An aspartate on one of the target's helices offers a negative charge beside a patch of loop residues that includes isoleucine, proline and glutamine. The target is an ABM domain-containing protein from Chloroflexota, possibly a single domain of it, and the binder is an antibody Fv. All structures and binding outcomes described here come from computation, not from measurement.

Target sequence: MYASIRKYYIIPGTLEELLRRVQEGFVPLISQIPGFRAYYVLEVRNDEVLSISIFDTQAGAEESVRRSADWVAKYLDSFLQGLPEIIVGQVRVQSSRMSFQ

Starting Fv: VH: EVQLQQSGPELEKPGASVKISCMASGYTFTEYTMNWVKQSNGKSLEWIGNIDAENGVTRYNQKFKDKATLTVDKSSSTAYMQLKSLTSEDSAVYYCARSERRPGRLVPLDYWGQGTSVTVSS VL: DIVMTQSPATLSVTPGDRVSLSCRASQSVHSFLHWYQQKSHESPRLLIKYASYSVIPSRFSGSGSGSDFTLSINSVEPEDVGVYYCQNTNGPVGTFGSGTKLEIK

Predicted structure:
């Protein structure tokens, strides 16, 4: 199981519209990639957004990075202060108390 | 308490070279990008270029690509700009200015040095 | 290159006035527009980033998007004398406007 973590610096005041576009446009795209498990977008602070995507396979995680780059360039470019910082890693320890709804 | 301390005024002859220093303090030097700006006649501001303090990658305004060379020394938290083949048109005040490290896009200049006057005698 | 046009070149005002300084880009820069203040014998100082985000709470506010931008000073004080520059960062070159000089009558 693999996680992709992406940190974005966004234009102040654009968070709500960015989140709306992600929910409506990107979530359907990423959830169709084979091996998709979960996707989270964290508000870290007013101008920082962090996304986490979880996949069964390294191939799925890598495809998500490519799809994210294309989608973000097309739909979010004017919201971003620069390119995201990206980390992809293998999940070696996992624990969850709840089923996601 | 972010401070950018630039080297002192320079008086040079046409054809000479000059190297201006910008010593940073009050922040982690390698987490930011250092920019250089020319101010002519006390008014006109021109962005010269910038350098990523972590990896040394430079970006230049085409107008200054053959005039300026930007370098950094991580160990001393100091950025440098060398101007070569000086002419009277290079007489100006030069600023270093810090920006957030944002790959792929220029960002605003949040802290500025005090400026270095360069005078090229005719 | 994106050309940044500032108007007026000089603005003479009375303390207490509400004033507006104009910056126009030759093509859309979205919200990648920033304002700087330079007082006499000082370095420029960042006032507004991304069109409307005030770096320090003050009498200065910014508005606009695309190609037309405004810096507003709610109630001018003598310490506001100086030159105001806009800069775009949407293109590969961070182009500055020519500045607006603010004076007190």
């Amino acid at each position: 199981m693999y996680a992709s973590i992406r940190k974005y610096y966004i234009i102040p005041g654009t968070l709500e519209e960015l989140l709306r576009r992600v929910q409506e446009g990107f979530v359907p795209l990423i959830s169709q990639i084979p091996g998709f498990r979960a996707y989270y977008v964290l508000e870290v602070r007013n101008d920082e957004v962090l996304s986490i995507s979880i996949f069964d396979t390294q191939a799925g995680a890598e495809e998500s990075v490519r799809r994210s780059a294309d989608w973000v360039a097309k739909y979010l470019d004017s919201f971003l202060q620069g390119l995201p910082e990206i980390i992809v890693g293998q999940v070696r320890v996992q624990s969850s108390r709840m089923s996601f709804q | 308490e972010v401070q950018l301390q630039q080297s002192g005024p320079e008086l040079e002859k046409p054809g000479a070279s000059v190297k201006i220093s910008c010593m940073a303090s009050g922040y982690t030097f390698t987490e930011y990008t250092m920019n250089w700006v020319k101010q002519s006649n006390g008014k006109s501001l021109e962005w010269i270029g910038n350098i990523d303090a972590e990896n040394g990658v430079t970006r230049y305004n085409q107008k200054f690509k053959d005039k300026a060379t930007l370098t950094v020394d991580k160990s001393s938290s100091t950025a440098y700009m060398q101007l070569k083949s000086l002419t009277s048109e290079d007489s100006a005040v030069y600023y270093c200015a810090r920006s957030e490290r944002r790959p792929g896009r220029l960002v605003p200049l949040d802290y500025w040095g005090q400026g270095t006057s360069v005078t090229v005698s005719s | 290159d994106i050309v940044m046009t500032q108007s007026p070149a000089t603005l003479s005002v009375t303390p207490g006035d509400r004033v507006s300084l104009s910056c126009r880009a030759s093509q859309s820069v979205h919200s990648f527009l920033h304002w700087y203040q330079q007082k006499s014998h000082e370095s420029p100082r960042l006032l507004i980033k991304y069109a409307s985000y005030s770096v320090i709470p003050s009498r200065f506010s910014g508005s606009g998007s695309g190609s037309d931008f405004t810096l507003s000073i709610n109630s001018v004080e003598p310490e506001d004398v100086g030159v105001y520059y806009c800069q775009n960062t949407n293109g590969p070159v961070g182009t500055f406007g020519s500045g607006t000089k603010l004076e007190i009558k």

Numbering is sequential along each chain. Binder residues carry the label VH or VL, and all others belong to the target. At the start, CDR-H3 sets VH R102 against Y9 and Q81, VH P103 against the L83 backbone, and VH R105 against D77, L80 and Q81. VL H30 and VL F32 of CDR-L1 lie on S78, the latter also on I11, while CDR-L2 covers P12. Each design is made from, and compared with, the best so far, called the working design.

The first design carries VL Y50→T, and its predicted affinity falls far below that of the starting Fv. The CDR-L2 tyrosine rests on I11, P12 and Q81, whereas the threonine variant has no reliable modelled placement. A short side chain probably cannot cover this patch as a ring does.

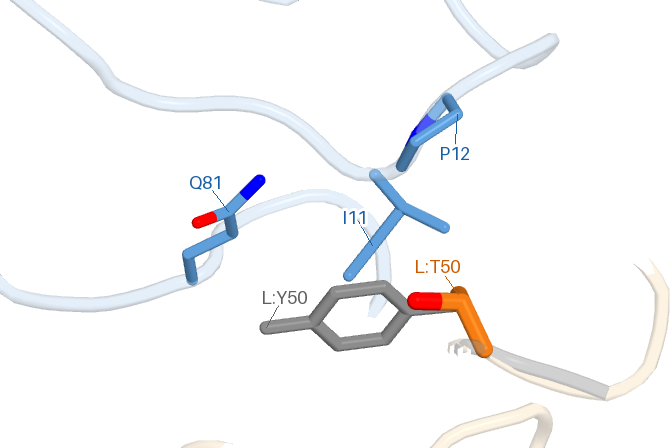
VL Y50→T overlaid on the earlier pose near I11, P12 and Q81, with the old side chain gray, the new one orange and target residues blue. In every panel, a dashed line is a polar contact in that particular model; the text counts only contacts that most of the models share.

With VL F32→R/Y50→W in place, the binder is predicted to outperform the working design. Phenylalanine lay against I11 and S78; arginine instead forms a salt bridge with D77 and hydrogen bonds to the backbone of D77 and L80. Tryptophan keeps the tyrosine's partners with a larger ring. In CDR-H3, VH P103 gains contact with E85 and VH R105 with G82. Either substitution could account for the gain, and both are carried forward.

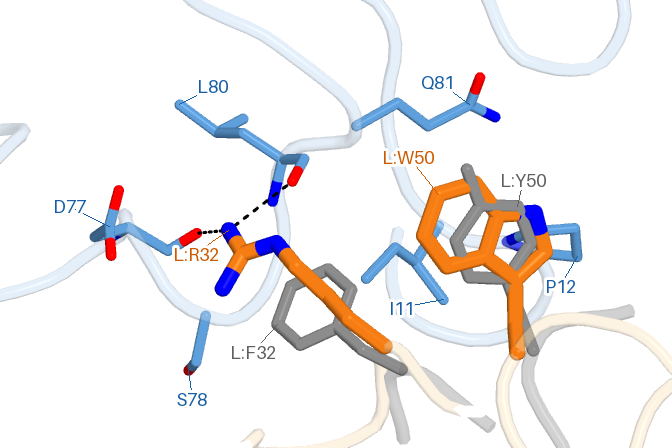
VL F32→R/Y50→W with I11, P12, D77, S78, L80 and Q81.

According to the prediction, VL R32→G makes the binder much worse at holding the target. Glycine has no side chain to pair with D77 or donate hydrogen bonds to the nearby backbone, and no dependable complex emerges. This suggests that the new arginine is an important anchor.

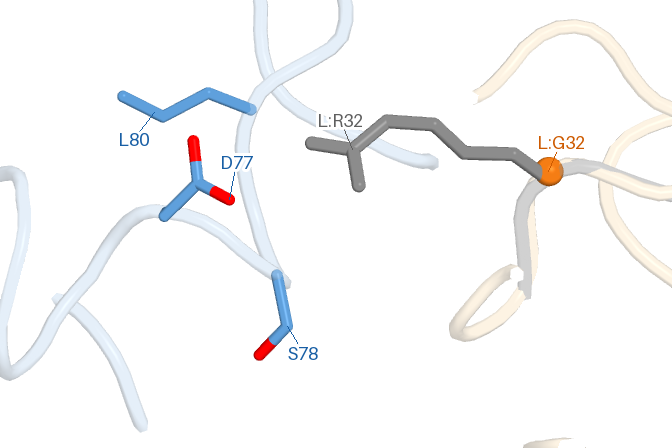
VL R32→G overlaid on the earlier pose near D77, S78 and L80.

For VH G104→A/R105→Q, the computed outcome is strongly negative for binding. The glycine only grazes L83, while the arginine pairs with D77 and lies against G82. Glutamine removes the charge, and alanine may restrict the loop's backbone. The variant's placement is too uncertain to distinguish these effects.

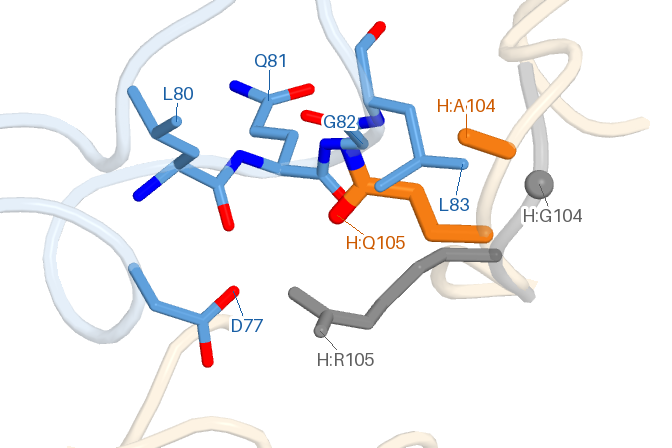
VH G104→A/R105→Q overlaid on the earlier pose near D77, G82 and L83.

The variant VH P103→N has a predicted affinity about equal to that of the working design. Proline makes a main-chain hydrogen bond with L83 and touches E85. Asparagine instead lies against L83 and bonds to the P84 backbone. The exchange appears to be an even one, and proline stays.

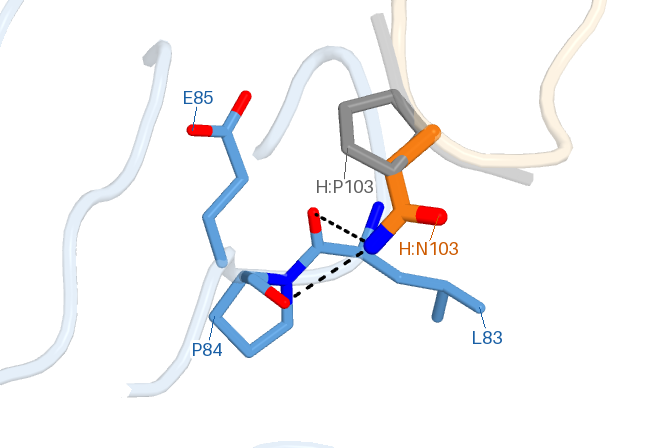
VH P103→N with L83, P84 and E85.

Given VH R102→K/G104→L, the binder is expected to underperform the working design by a wide margin. The arginine lies on Y9 and hydrogen-bonds to Q81, and the variant cannot be positioned with confidence. Lysine keeps the charge but lacks the flat guanidinium group, while leucine adds bulk beside L83. Either could be responsible.

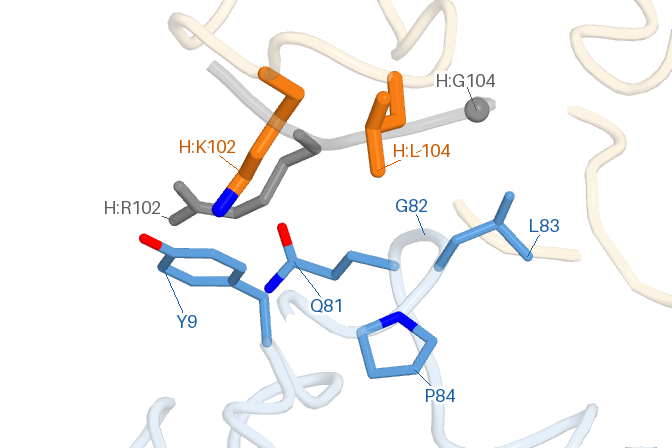
VH R102→K/G104→L with Y9, Q81 and L83.

In the prediction, VH R105→Y/VL R32→K weakens the binder's hold on the target. Tyrosine spreads over L80 through L83 and hydrogen-bonds to D77. Lysine touches I11 and S78 and keeps the bond to the D77 backbone, but not to that of L80. Neither forms the salt bridge its arginine made, and VH P103 leaves E85. The added packing apparently does not compensate.

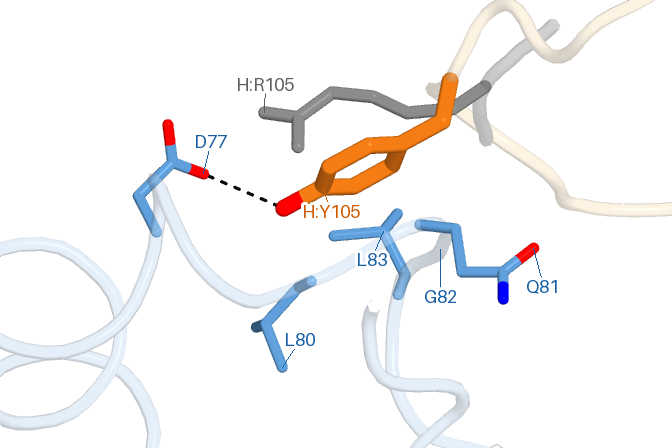
VH R105→Y with D77, L80, Q81, G82 and L83.

The computed effect of VH P103→D/R105→L on binding is severely negative. Leucine cannot replace the arginine's salt bridge to D77, and aspartate brings a negative charge to a position that touched E85. Both are plausible costs, but there is no trustworthy structure in which to check them.

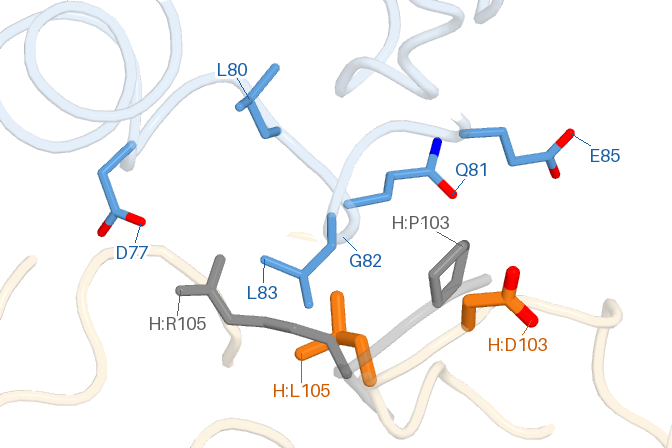
VH P103→D/R105→L with D77, L83 and E85.

With VH E100→Q/P103→H, predicted affinity rises above that of the working design. The glutamate has no lasting target contact, and glutamine only brushes Q81. Histidine preserves the proline's main-chain bond to L83 and its contact with E85, while VH R105 leaves G82. These contacts do not explain the gain, although removing a negative charge may suit a site bearing D47, D77 and E85. The pair joins the working design, in which VH R102 also forms a salt bridge with D47.

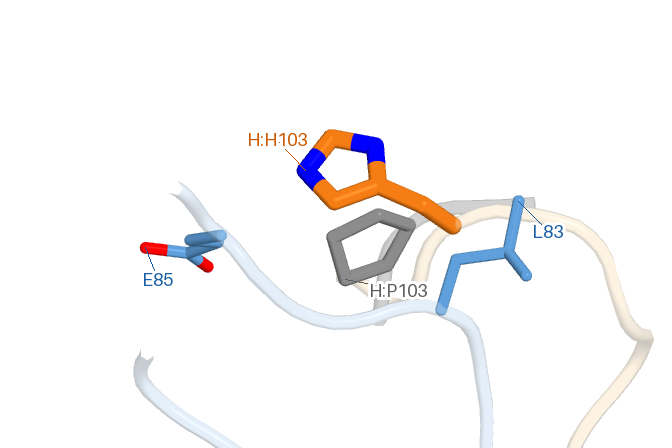
VH P103→H with L83 and E85.

Carrying VL H30→F/R32→K, the binder is predicted to roughly match the working design. Phenylalanine lies on S78 as histidine did. Lysine loses the bond to the L80 backbone, but here it keeps both the salt bridge and the backbone bond at D77 and touches I11 and S78. CDR-H3 also gains packing along Q81 to L83. Lysine can evidently serve in this setting, but the pair is not adopted.

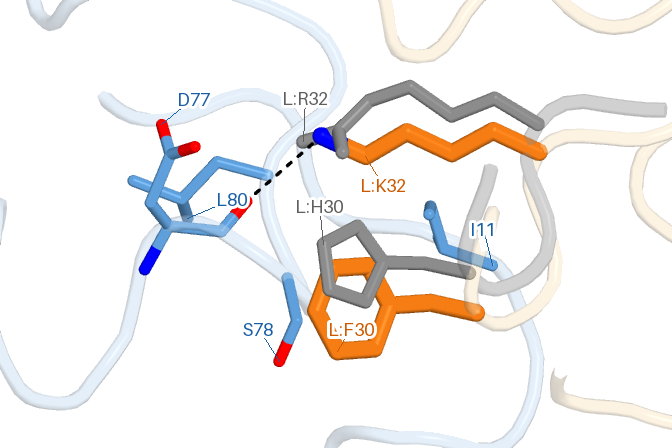
VL H30→F/R32→K with I11, D77, S78 and L80.

By the prediction, VL R32→I/W50→Y leaves the binder far less able to hold the target. Tyrosine contacts the same residues as tryptophan, but isoleucine reaches only I11. VH R105 takes over the hydrogen bonds to the D77 and L80 backbone, which it also made in the starting Fv. The lost salt bridge is a likely cost, though the smaller ring may contribute.

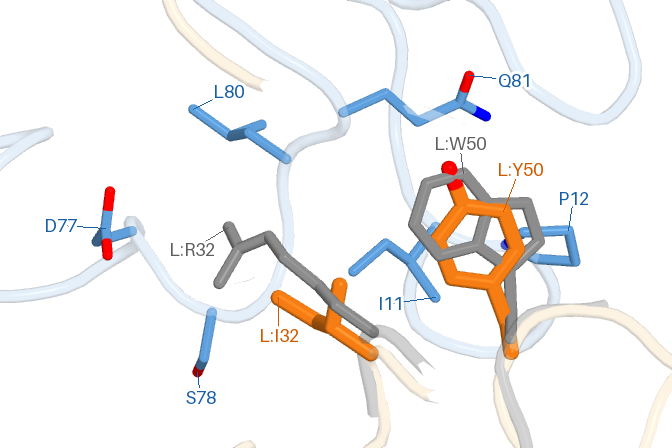
VL R32→I/W50→Y with I11, P12, D77, L80 and Q81.

For VH R102→S, the computed result is a large loss of binding. Arginine lies on Y9, pairs with D47 and hydrogen-bonds to Q81, whereas serine only skims Q81 and G82. VH Q100 comes to rest on Y9, but VL R32 loses its salt bridge to D77. This single substitution suggests that the long side chain both binds its own partners and steadies the wider interface.

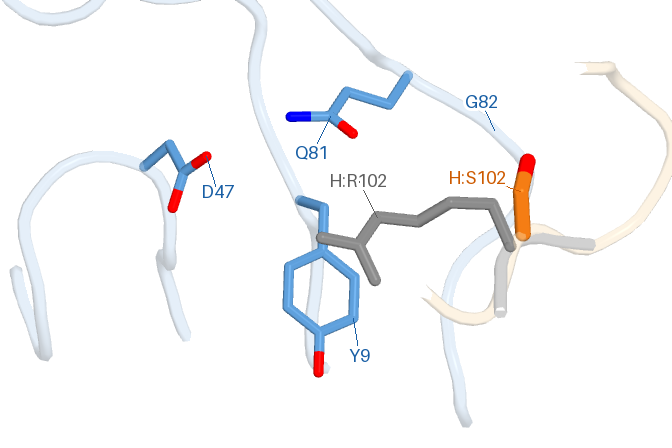
VH R102→S with Y9, D47, Q81 and G82.

The variant VH G104→K/VL Y53→F has lower predicted affinity than the working design. The CDR-L2 tyrosine touches P12 and G13 and hydrogen-bonds to the P12 backbone; phenylalanine, lacking the hydroxyl, keeps only the packing on P12. Lysine lies against L83, which glycine scarcely reached, and its neighbors gain packing, but VH R102 loses its salt bridge to D47. The lost polar contacts may outweigh these gains.

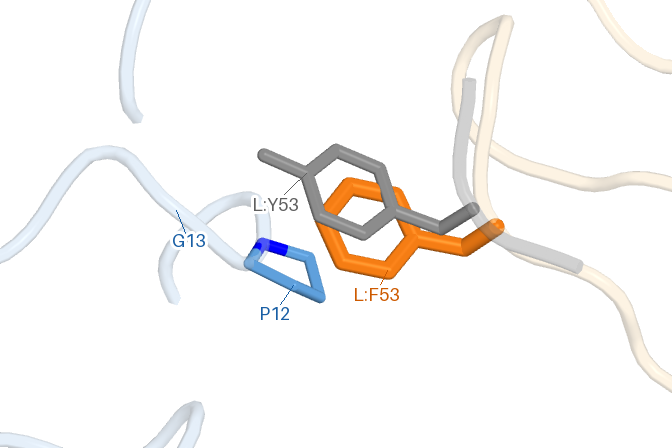
VL Y53→F with P12 and G13.

With VH G104→I/VL R32→I in place, the binder is predicted to fall well short of the working design. One isoleucine removes the arginine's bonds to D77 and L80, and the other puts a branched side chain into CDR-H3 beside L83. No convincing arrangement is found, so the cost cannot be divided between them.

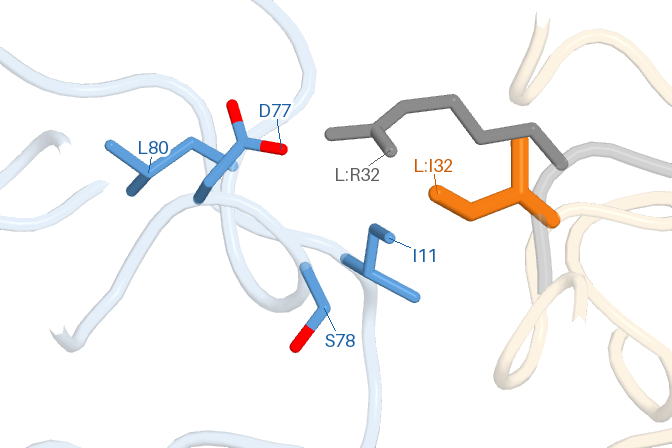
VL R32→I with I11, D77, S78 and L80.

According to the prediction, VH R102→Y/VL R32→K greatly loosens the binder's hold. The variant has no reliable binding geometry. Tyrosine cannot reproduce the salt bridge to D47, and because VL K32 is tolerated alongside VL F30, the VH substitution is the likelier cause, although it is not isolated here.

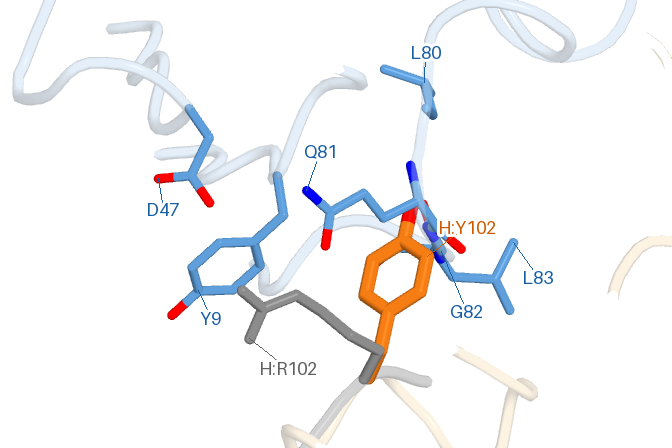
VH R102→Y overlaid on the earlier pose near Y9, D47 and Q81.

Computed against the working design, VH R105→N/VL H30→N is sharply negative for binding. The VH asparagine gives up the salt bridge to D77, touching G82 and bonding to the L83 backbone, while VH H103 loses its own bond to L83. The VL asparagine trades packing on S78 for a hydrogen bond to D77. A neutral partner seems a poor replacement for the charged one, particularly with CDR-H3 rearranged.

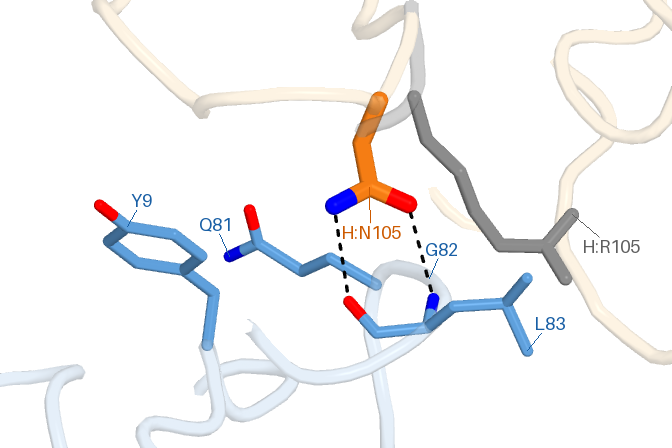
VH R105→N near Y9, Q81, G82 and L83, with the old binder overlaid on the new pose.

The variant VL S31→L shows increased predicted affinity relative to the working design. This CDR-L1 serine makes no persistent contact, whereas leucine reaches I11, a residue already touched by VL W50. It probably extends the hydrophobic cover of that loop, and it is retained.

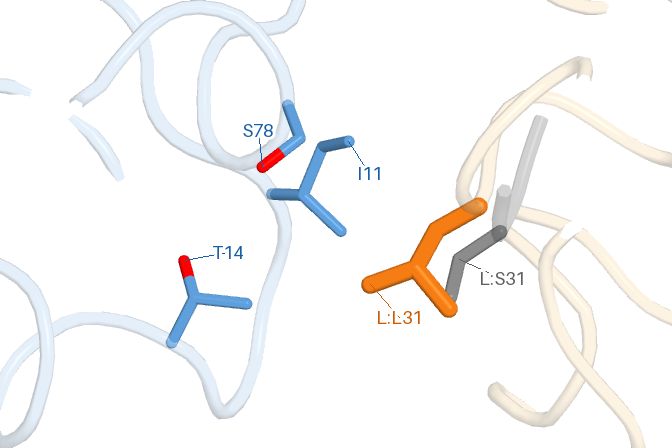
VL S31→L with I11, T14 and S78.

This last design is the best overall, combining VH E100→Q/P103→H with VL S31→L/F32→R/Y50→W. It is predicted to bind far better than the starting Fv, with moderate confidence in the modelled interface.

Final Fv: VH: EVQLQQSGPELEKPGASVKISCMASGYTFTEYTMNWVKQSNGKSLEWIGNIDAENGVTRYNQKFKDKATLTVDKSSSTAYMQLKSLTSEDSAVYYCARSQRRHGRLVPLDYWGQGTSVTVSS VL: DIVMTQSPATLSVTPGDRVSLSCRASQSVHLRLHWYQQKSHESPRLLIKWASYSVIPSRFSGSGSGSDFTLSINSVEPEDVGVYYCQNTNGPVGTFGSGTKLEIK

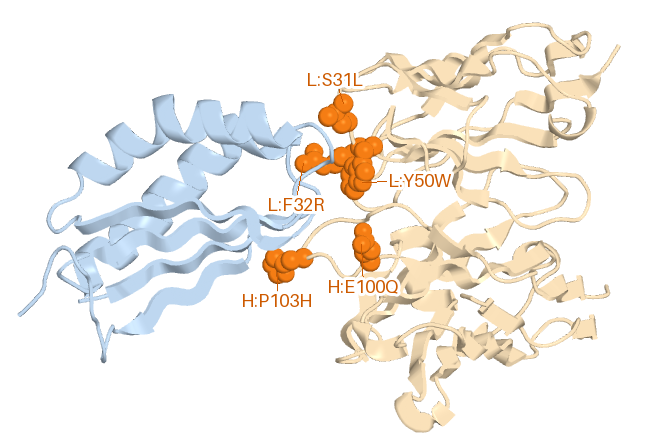
The whole final complex, with the target pale blue, the binder pale orange and the side chains that differ from the start as orange spheres.

The predictions favor long, positively charged side chains at three positions. Arginine at VH 102 spans Y9, D47 and Q81, while arginines at VH 105 and VL 32 converge on D77. Lysine can serve at VL 32 in a design that preserves its salt bridge. Around I11 and P12, the predictions favor nonpolar cover: a large aromatic ring at VL 50, leucine at VL 31 and the original tyrosine at VL 53. VH 103 is more tolerant, accepting proline, asparagine or histidine, each able to bond to the backbone at L83 or P84.

The changes to avoid are shortening or neutralizing the three arginines and putting a small residue at VL 50. Caution is also warranted with an acidic residue near E85 and with any replacement of VH G104. These accompany predicted losses whenever they are tried, though always alongside another substitution.